Shaping a nanobody against a DUF4440 protein

A phenylalanine on a surface loop is the only aromatic residue at this site on the target, a DUF4440 domain-containing protein from Actinomycetota. Beside it lies a helical surface of alanines and glycine, with charged residues nearby. The binder is a 117-residue nanobody.

Target sequence: MDTEATRQLVQRFLEARAANDAGAMTALLSEDASWYPPPSMGIGPFEGRDAAVAALAGGAIGKVLDVDTIERTLHKIIADGDTAVALQRVTGKIRKGGDYRNEYAWVYTCQDGKITRLDEYADSLYAARAFGLVTS

Starting binder: QVQLAESGGGLVQPGGSLRLSCSASGGTFDIFQMGWYRQAPGKQRELVASITFGRKDRTNYADSVKGRFTISRDNVEKRVYLEMNNLKPEDTAVYYCNAVDLRGMYWGQGTQVTVSS

This is the structural model for those sequences.
Amino acid sequence: MDTEATRQLVQRFLEARAANDAGAMTALLSEDASWYPPPSMGIGPFEGRDAAVAALAGGAIGKVLDVDTIERTLHKIIADGDTAVALQRVTGKIRKGGDYRNEYAWVYTCQDGKITRLDEYADSLYAARAFGLVTS
Amino acid sequence: QVQLAESGGGLVQPGGSLRLSCSASGGTFDIFQMGWYRQAPGKQRELVASITFGRKDRTNYADSVKGRFTISRDNVEKRVYLEMNNLKPEDTAVYYCNAVDLRGMYWGQGTQVTVSS
Repeated sequence: MDTEATRQLVQRFLEARAANDAGAMTALLSEDASWYPPPSMGIGPFEGRDAAVAALAGGAIGKVLDVDTIERTLHKIIADGDTAVALQRVTGKIRKGGDYRNEYAWVYTCQDGKITRLDEYADSLYAARAFGLVTS
Repeated sequence: QVQLAESGGGLVQPGGSLRLSCSASGGTFDIFQMGWYRQAPGKQRELVASITFGRKDRTNYADSVKGRFTISRDNVEKRVYLEMNNLKPEDTAVYYCNAVDLRGMYWGQGTQVTVSS
């Protein structure tokens, strides 16, 4: 895909996520699309479109944060060819108490007008502490 | 590991009603969503309804079933229901219960729903 098409696809996906619109997210993902959270968090991966959308539509983060309080602030999108990186802040209330604020880089891999892979990067030490240690 | 058991499928006339039930057992603490998908012969599996667990549960419905189907859950156990009203021939499919936890997605064996005169 060319760079501008990749940027626009990712912008539409970010809008669908902000609206918590599972149908819109499904339309923008390939059937085999997969979300890879930071590996050390013990969450996911969510392989395949159905699992990825279920988890991204507030399901996975809702185990830790009050989903009604989540706000995402986009700093920028950097796109090059089939790849885009969205840099964003996430804030919200932790369900067990306290405030959450973290900085994220989401790497989107695109092909044939669809997102095929989402790789998530964040301050994982902060997240693990803020959420309590998750033991497997 | 999570195990799902569906019930409530069957044969019904157009305009009729059915209620599907699904229970999850075996390591259910981290489940954050349960729901129903369906697959008609020759078609792709599609989401029908889901319920995401939280302080307030959040429901999601396919456009084709909005206003006719209602998903709900039992507050005591990981069990969900799909109340299907005003059923139409195009609702004919195998209905699969599913659950999603922090490690992945799980599926039941499916229950047949047939809407025919």

All structures and changes in binding here are computed, and none has been checked by experiment. Numbering is sequential along each chain, with no antibody scheme. Every mutation is in the binder, and each variant is compared with the parent sequence, the best design up to that point.

1. Problem: Weaker or stronger: the binder with Arg58→Phe? Solution: Weaker, by prediction. In CDR2, Arg58 rests against target Val67, whereas phenylalanine finds no lasting partner. The rigid ring may be unable to follow the path of the flexible arginine. The parent sequence stays.

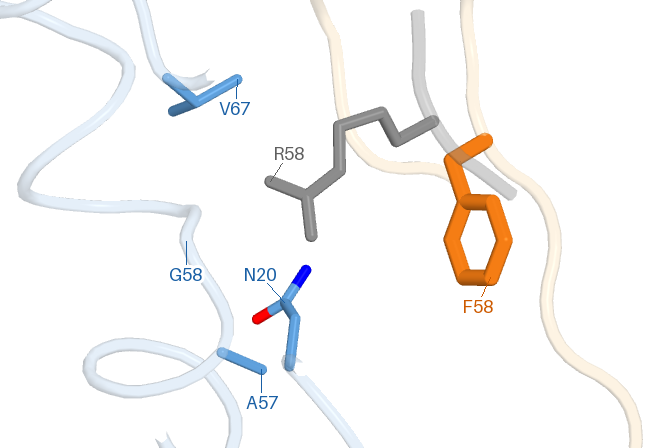
Arg58→Phe near target Asn20, Ala57, Gly58 and Val67, with the old side chain gray, the new one orange and target residues blue. The close-ups each come from a single predicted structure, whose polar contacts are dashed; the text follows the consensus of the predictions, so the two can differ.

2. Problem: Do Arg58→Phe and Met105→Gln together reduce the binder's affinity for the target? Solution: No, they are predicted to raise it, and both are carried forward. In CDR3, Met105 lies against target Asp50 and Ala51. Glutamine keeps the alanine contact and adds a hydrogen bond to the backbone of target Glu47. The pose shifts: binder Gln33, Leu47 and Ser50 engage target Asp50, while the losses include binder Arg55's salt bridge to target Asp66. Since Phe58 alone is unfavorable, the gain points to Gln105.

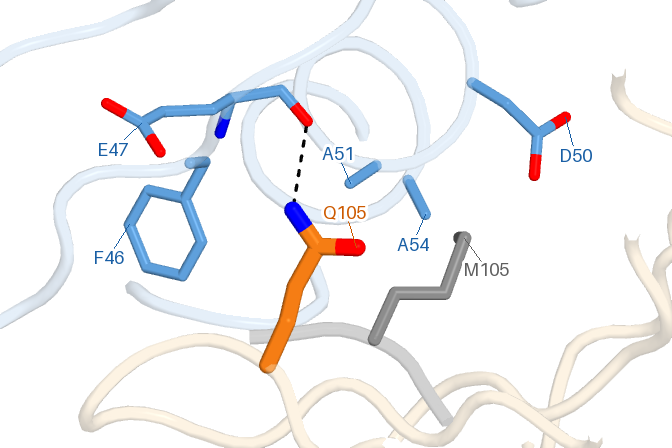
Met105→Gln beside target Phe46, Glu47, Asp50 and Ala51.

3. Problem: Does pairing Lys56→Arg with Gln105→Met weaken binding? Solution: Yes, predicted binding falls sharply. Lys56 in CDR2 has no stable target contact, while Gln105 bonds to the backbone of target Glu47. Methionine cannot donate that hydrogen bond, a plausible cause, but the variant cannot be placed reliably and the two mutations are not separated.

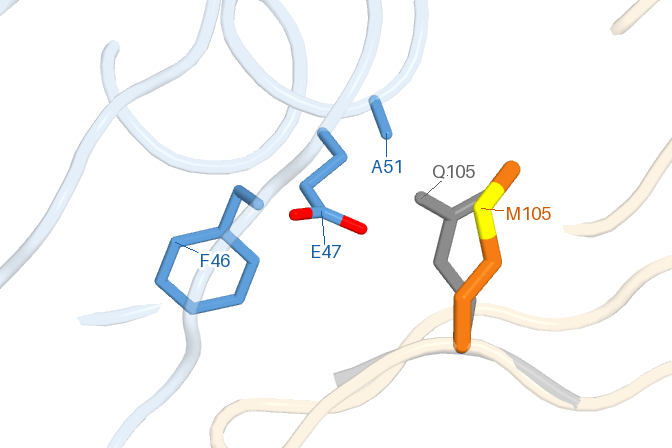
Gln105→Met laid onto the earlier pose, near target Phe46, Glu47 and Ala51.

4. Problem: With Asp30→Gly and Phe32→Tyr, would the binder hold the target more firmly? Solution: No, far less firmly in the model. In CDR1, Asp30 only grazes target Lys63, but Phe32 nestles among target Phe46, Ala54, Ala55, Gly59, Ala60 and Lys63. A hydroxyl may be costly to bury in this largely nonpolar patch, and glycine may loosen the loop. With no dependable pose, both ideas remain conjecture.

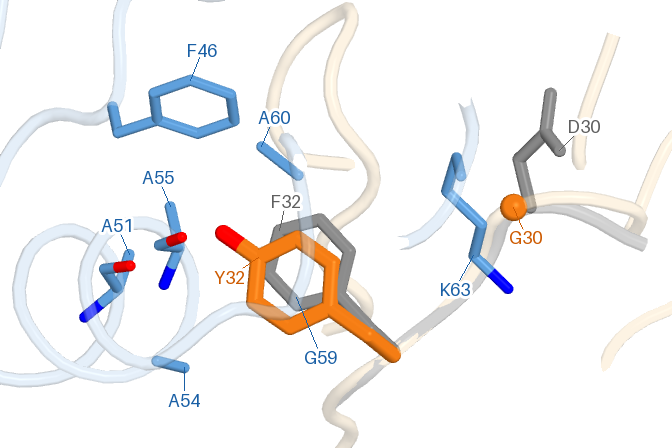
Asp30→Gly and Phe32→Tyr laid onto the earlier pose, near target Phe46, Ala55 and Lys63.

5. Problem: Assuming the Gln33→Asn variant were built, would it beat the parent sequence at binding? Solution: Probably not; it is expected to fall short. Gln33 in CDR1 hydrogen-bonds to both the backbone and side chain of target Asp50. Asparagine still meets target Ala54 but loses both bonds, probably because it is one carbon shorter. A new backbone bond between binder Arg103 and target Gly44 does not make up the difference.

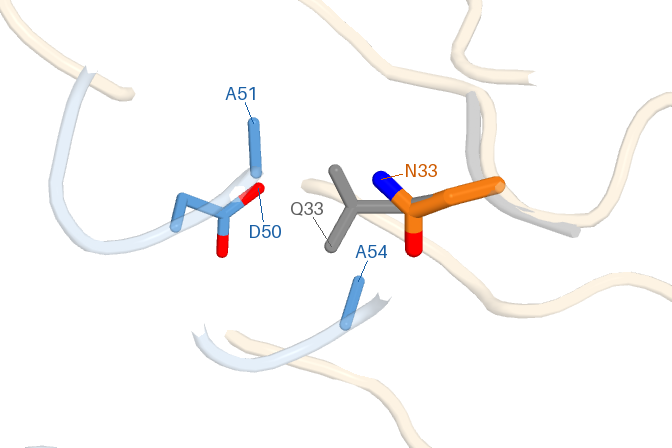
Gln33→Asn beside target Asp50, Ala51 and Ala54.

6. Problem: Weaker or stronger: the binder with Phe32→Leu? Solution: Much weaker, as computed. Leucine retains the contacts with target Ala55, Gly59, Ala60 and Lys63 but loses target Phe46 and Ala54. Being hydrophobic is apparently not enough here: the patch seems to need a broad ring that reaches the target's own phenylalanine.

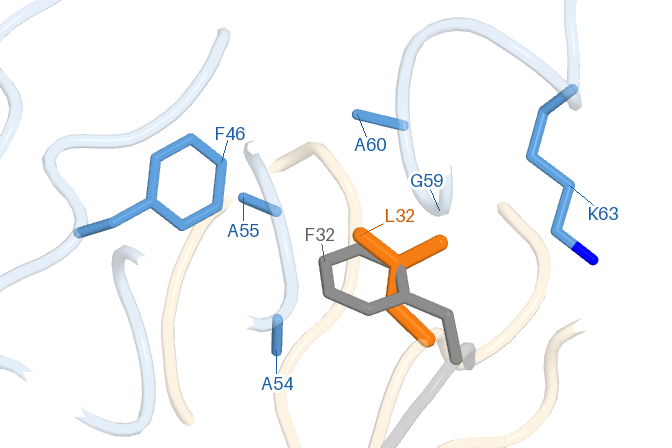
Phe32→Leu among target Phe46, Ala54, Ala55, Gly59, Ala60 and Lys63.

7. Problem: Do Ile31→Tyr and Val100→Thr reduce the binder's affinity? Solution: Yes, predicted affinity drops steeply. Ile31 in CDR1 merely brushes target Lys63, while Val100 in CDR3 sits against target Phe46 and Ala51. Threonine has valine's shape but would bring a hydroxyl to those nonpolar neighbors, and tyrosine adds bulk. Either could be responsible, and no trustworthy pose emerges.

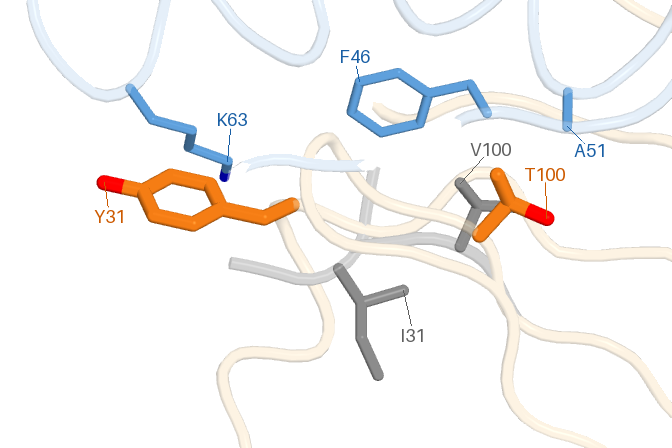
Ile31→Tyr and Val100→Thr laid onto the earlier pose, near target Phe46, Ala51 and Lys63.

8. Problem: Does combining Ile31→Ser with Ser50→Ile weaken binding? Solution: Yes, the predicted loss is large. Binder Ser50 in CDR2 hydrogen-bonds to target Asp50, which isoleucine's side chain cannot do. Ile31 has little contact to lose, though it may support its own loop. The variant's placement is uncertain, so neither explanation is established.

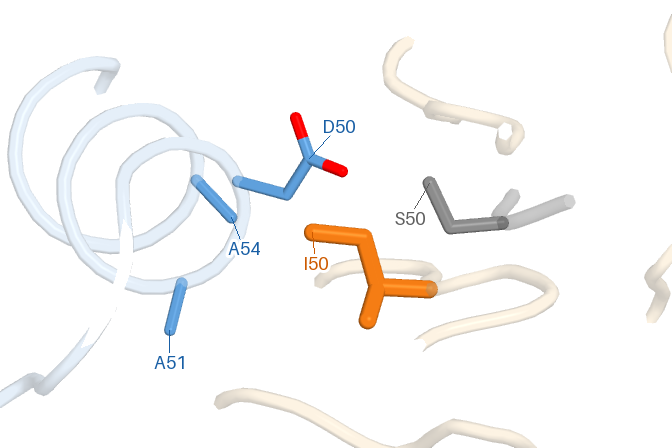
Ser50→Ile near target Asp50, Ala51 and Ala54.

9. Problem: Given Phe29→Lys, would the binder grip the target more firmly? Solution: Yes, a firmer grip is predicted, and Lys29 joins the parent sequence. Phe29 in CDR1 hydrogen-bonds through its backbone to target Lys63, whereas the new lysine scarcely reaches that residue. The contacts do not explain this gain.

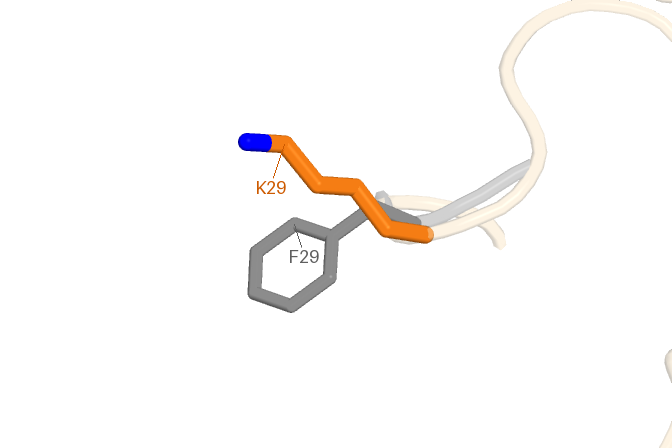
Phe29→Lys, with no target residue close enough to be drawn.

10. Problem: If a variant with Ile31→Ala and Gly104→Asn were built, would it outbind the parent sequence? Solution: Probably not; it is predicted to fall far short. Position 31 stays at the fringe of target Lys63. Gly104 in CDR3 skims target Gly44, Pro45 and Phe46, but asparagine makes no lasting contact. Binder Phe32 also loses target Lys63, and binder Gln105 loses target Ala51. There may be little room for a side chain at 104.

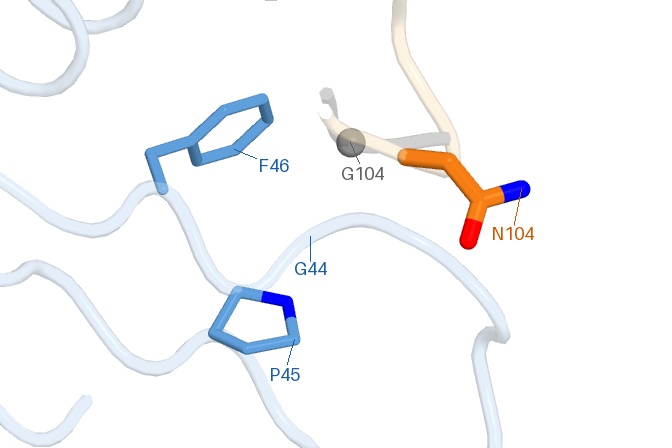
Gly104→Asn beside target Gly44, Pro45 and Phe46.

11. Problem: Weaker or stronger: the binder with Leu102→Val and Arg103→His? Solution: Far weaker, according to the prediction. In CDR3, valine preserves leucine's backbone bond to target Gly44 and its contact with target Ala60, but no longer reaches target Ile43. Histidine replaces a loosely engaged arginine and bonds to the backbone of target Gly42, while binder Phe32 loses target Lys63. Lost packing may outweigh the new bond, though neither mutation is tested alone.

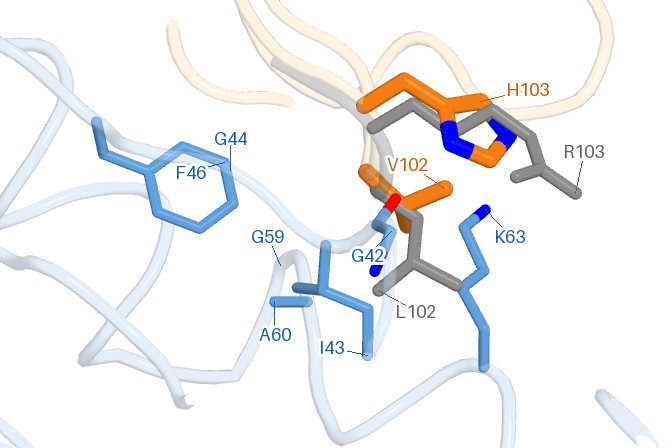
Leu102→Val and Arg103→His near target Gly42, Ile43, Gly44 and Ala60.

12. Problem: Do Asp30→Trp and Gly104→Gln lower affinity for the target? Solution: Yes, computed affinity is much lower. Tryptophan leans on target Lys63, which aspartate only grazes, but Gln104 gives up glycine's light touch on the target loop. Binder Phe32 and Gln105 lose the same contacts as in variant 10. That repetition casts suspicion on replacing Gly104, although both variants carry a second mutation.

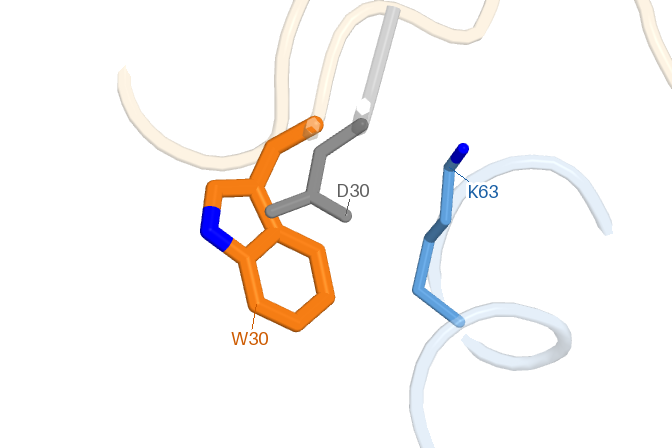
Asp30→Trp beside target Lys63.

13. Problem: Would the binder hold on more firmly with Asp30→Pro and Arg55→Lys? Solution: No, less firmly, as modelled. Proline loses the faint contact with target Lys63, and neither residue at CDR2 position 55 steadily meets the target. Binder Phe32 and Val100 lose target Lys63 and Ala51, respectively. Proline's constrained backbone may disturb CDR1, but its effect is not isolated.

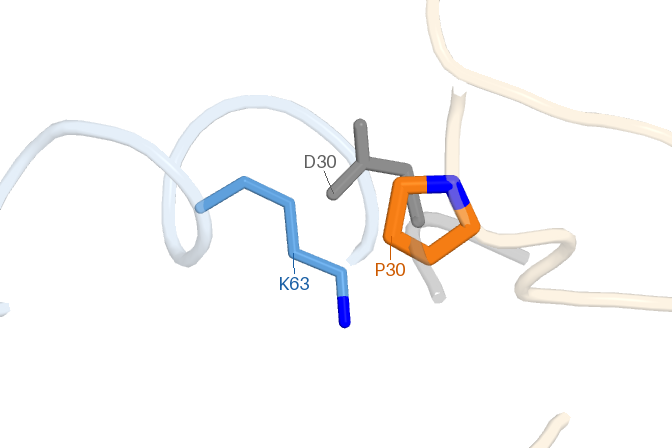
Asp30→Pro near target Lys63.

14. Problem: Assuming the Gln105→Arg variant were made, would it bind better than the parent sequence? Solution: Probably not; it is expected to trail by a wide margin. Arginine keeps the hydrogen bond to the backbone of target Glu47 but loses the packing against target Ala51. Methionine earlier offers packing without that bond, so glutamine may suit this spot because it supplies both.

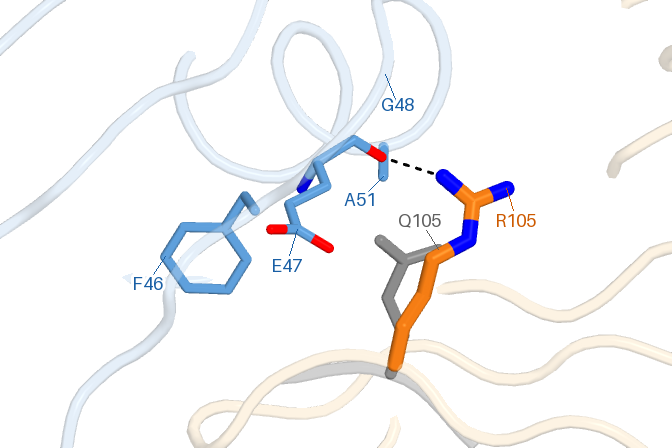
Gln105→Arg beside target Phe46, Glu47, Gly48 and Ala51.

15. Problem: Weaker or stronger: the binder with Gln33→Tyr and Thr52→Leu? Solution: Predicted to be much weaker. Tyr33 and, in CDR2, Leu52 both press against target Ala54. However, target Asp50 loses its hydrogen bonds from binder Gln33, Ser50 and Asn60, gaining one from framework Tyr37 instead. Binder Gln105 also loses target Ala51. Extra bulk seems a poor exchange for the polar network around the aspartate.

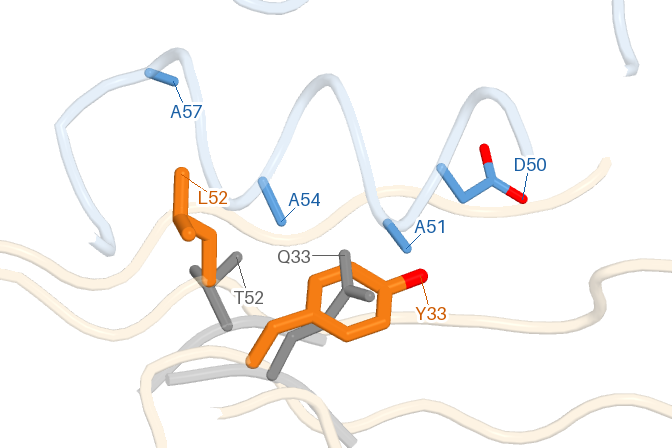
Gln33→Tyr and Thr52→Leu near target Asp50, Ala51, Ala54 and Ala57.

16. Problem: Do Met34→Gln and Leu102→Tyr reduce the binder's affinity? Solution: No, predicted affinity rises, and both enter the parent sequence. Position 34 in CDR1 has no stable target contact before or after. Tyr102 keeps the backbone bond to target Gly44 and the contact with target Ala60, but loses target Ile43. Binder Asp30 gains a salt bridge to target Lys63, and binder Gln33 settles against target Asp50, while binder Phe32 loses target Ala60 and Lys63. The benefit may come from this resettling, and neither mutation can be credited alone.

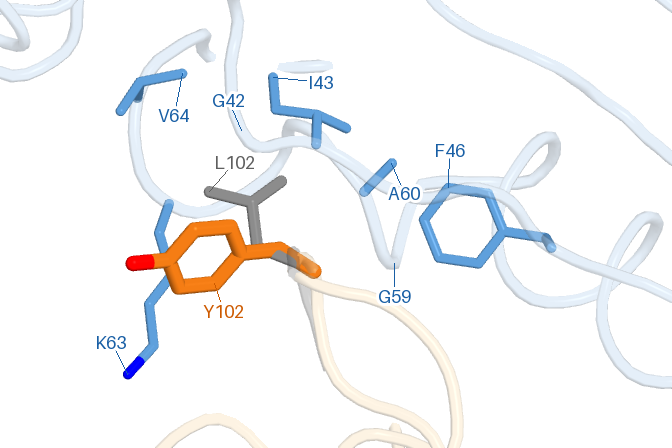
Leu102→Tyr near target Ile43, Phe46, Ala60 and Lys63.

17. Problem: Does pairing Arg55→Asn with Tyr102→Leu weaken binding? Solution: No, predicted binding looks about the same, so the parent sequence stays. Arg55 only brushes target Asp68, whereas asparagine lies against target Gly58 and Val67. Leu102 keeps the backbone bond and adds target Ile43 and Lys63. Other CDR2 contacts appear, but binder Asp30 loses its salt bridge, so gains and losses may cancel.

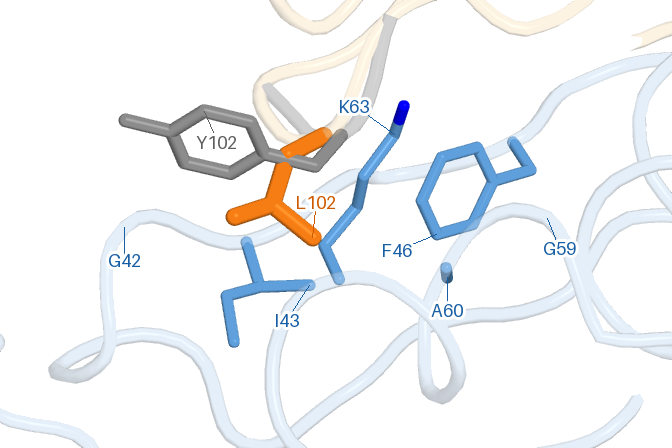
Tyr102→Leu near target Ile43, Phe46, Ala60 and Lys63.

The best design overall is variant 16, predicted to bind far better than the starting binder. It carries Phe29→Lys, Met34→Gln, Arg58→Phe, Leu102→Tyr and Met105→Gln.

Final binder: QVQLAESGGGLVQPGGSLRLSCSASGGTKDIFQQGWYRQAPGKQRELVASITFGRKDFTNYADSVKGRFTISRDNVEKRVYLEMNNLKPEDTAVYYCNAVDYRGQYWGQGTQVTVSS

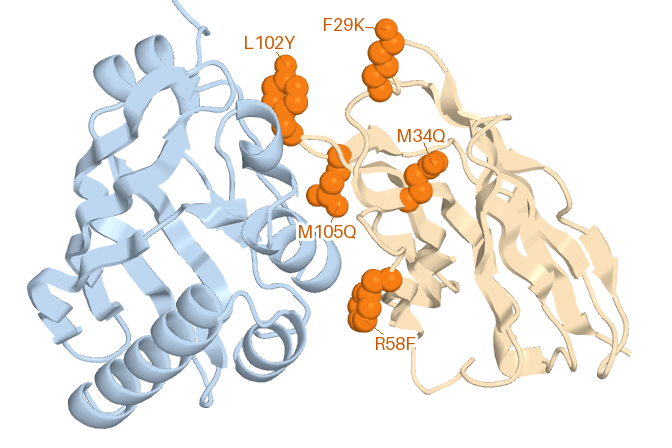
The final complex, with the target pale blue, the binder pale orange and side chains that differ from the start as orange spheres.

What does this target want from a binder? The predictions favor a nonpolar center, with binder Phe32 covering target Phe46 and the small helical residues beside it, and binder Val100 meeting target Phe46 and Ala51. Next to it they favor neutral hydrogen-bond donors of suitable reach: binder Gln33, Ser50 and Asn60 around target Asp50, with framework Leu47 packed alongside, and binder Gln105 at the backbone of target Glu47.

Binder position 102 pairs its backbone with target Gly44, and the favored designs carry tyrosine or leucine there. Binder Asp30 can form a salt bridge with target Lys63, and lysine is preferred to phenylalanine at binder position 29, for unclear reasons.

The clearest things to avoid in the binder are leucine at 32, asparagine at 33, and arginine or methionine at 105. Paired mutations suggest, less certainly, avoiding a hydroxyl at 32 or 100, bulky replacements at 33 or 50, valine at 102 and the loss of glycine at 104. In these predictions, added peripheral contacts seldom repay a disturbance of the center.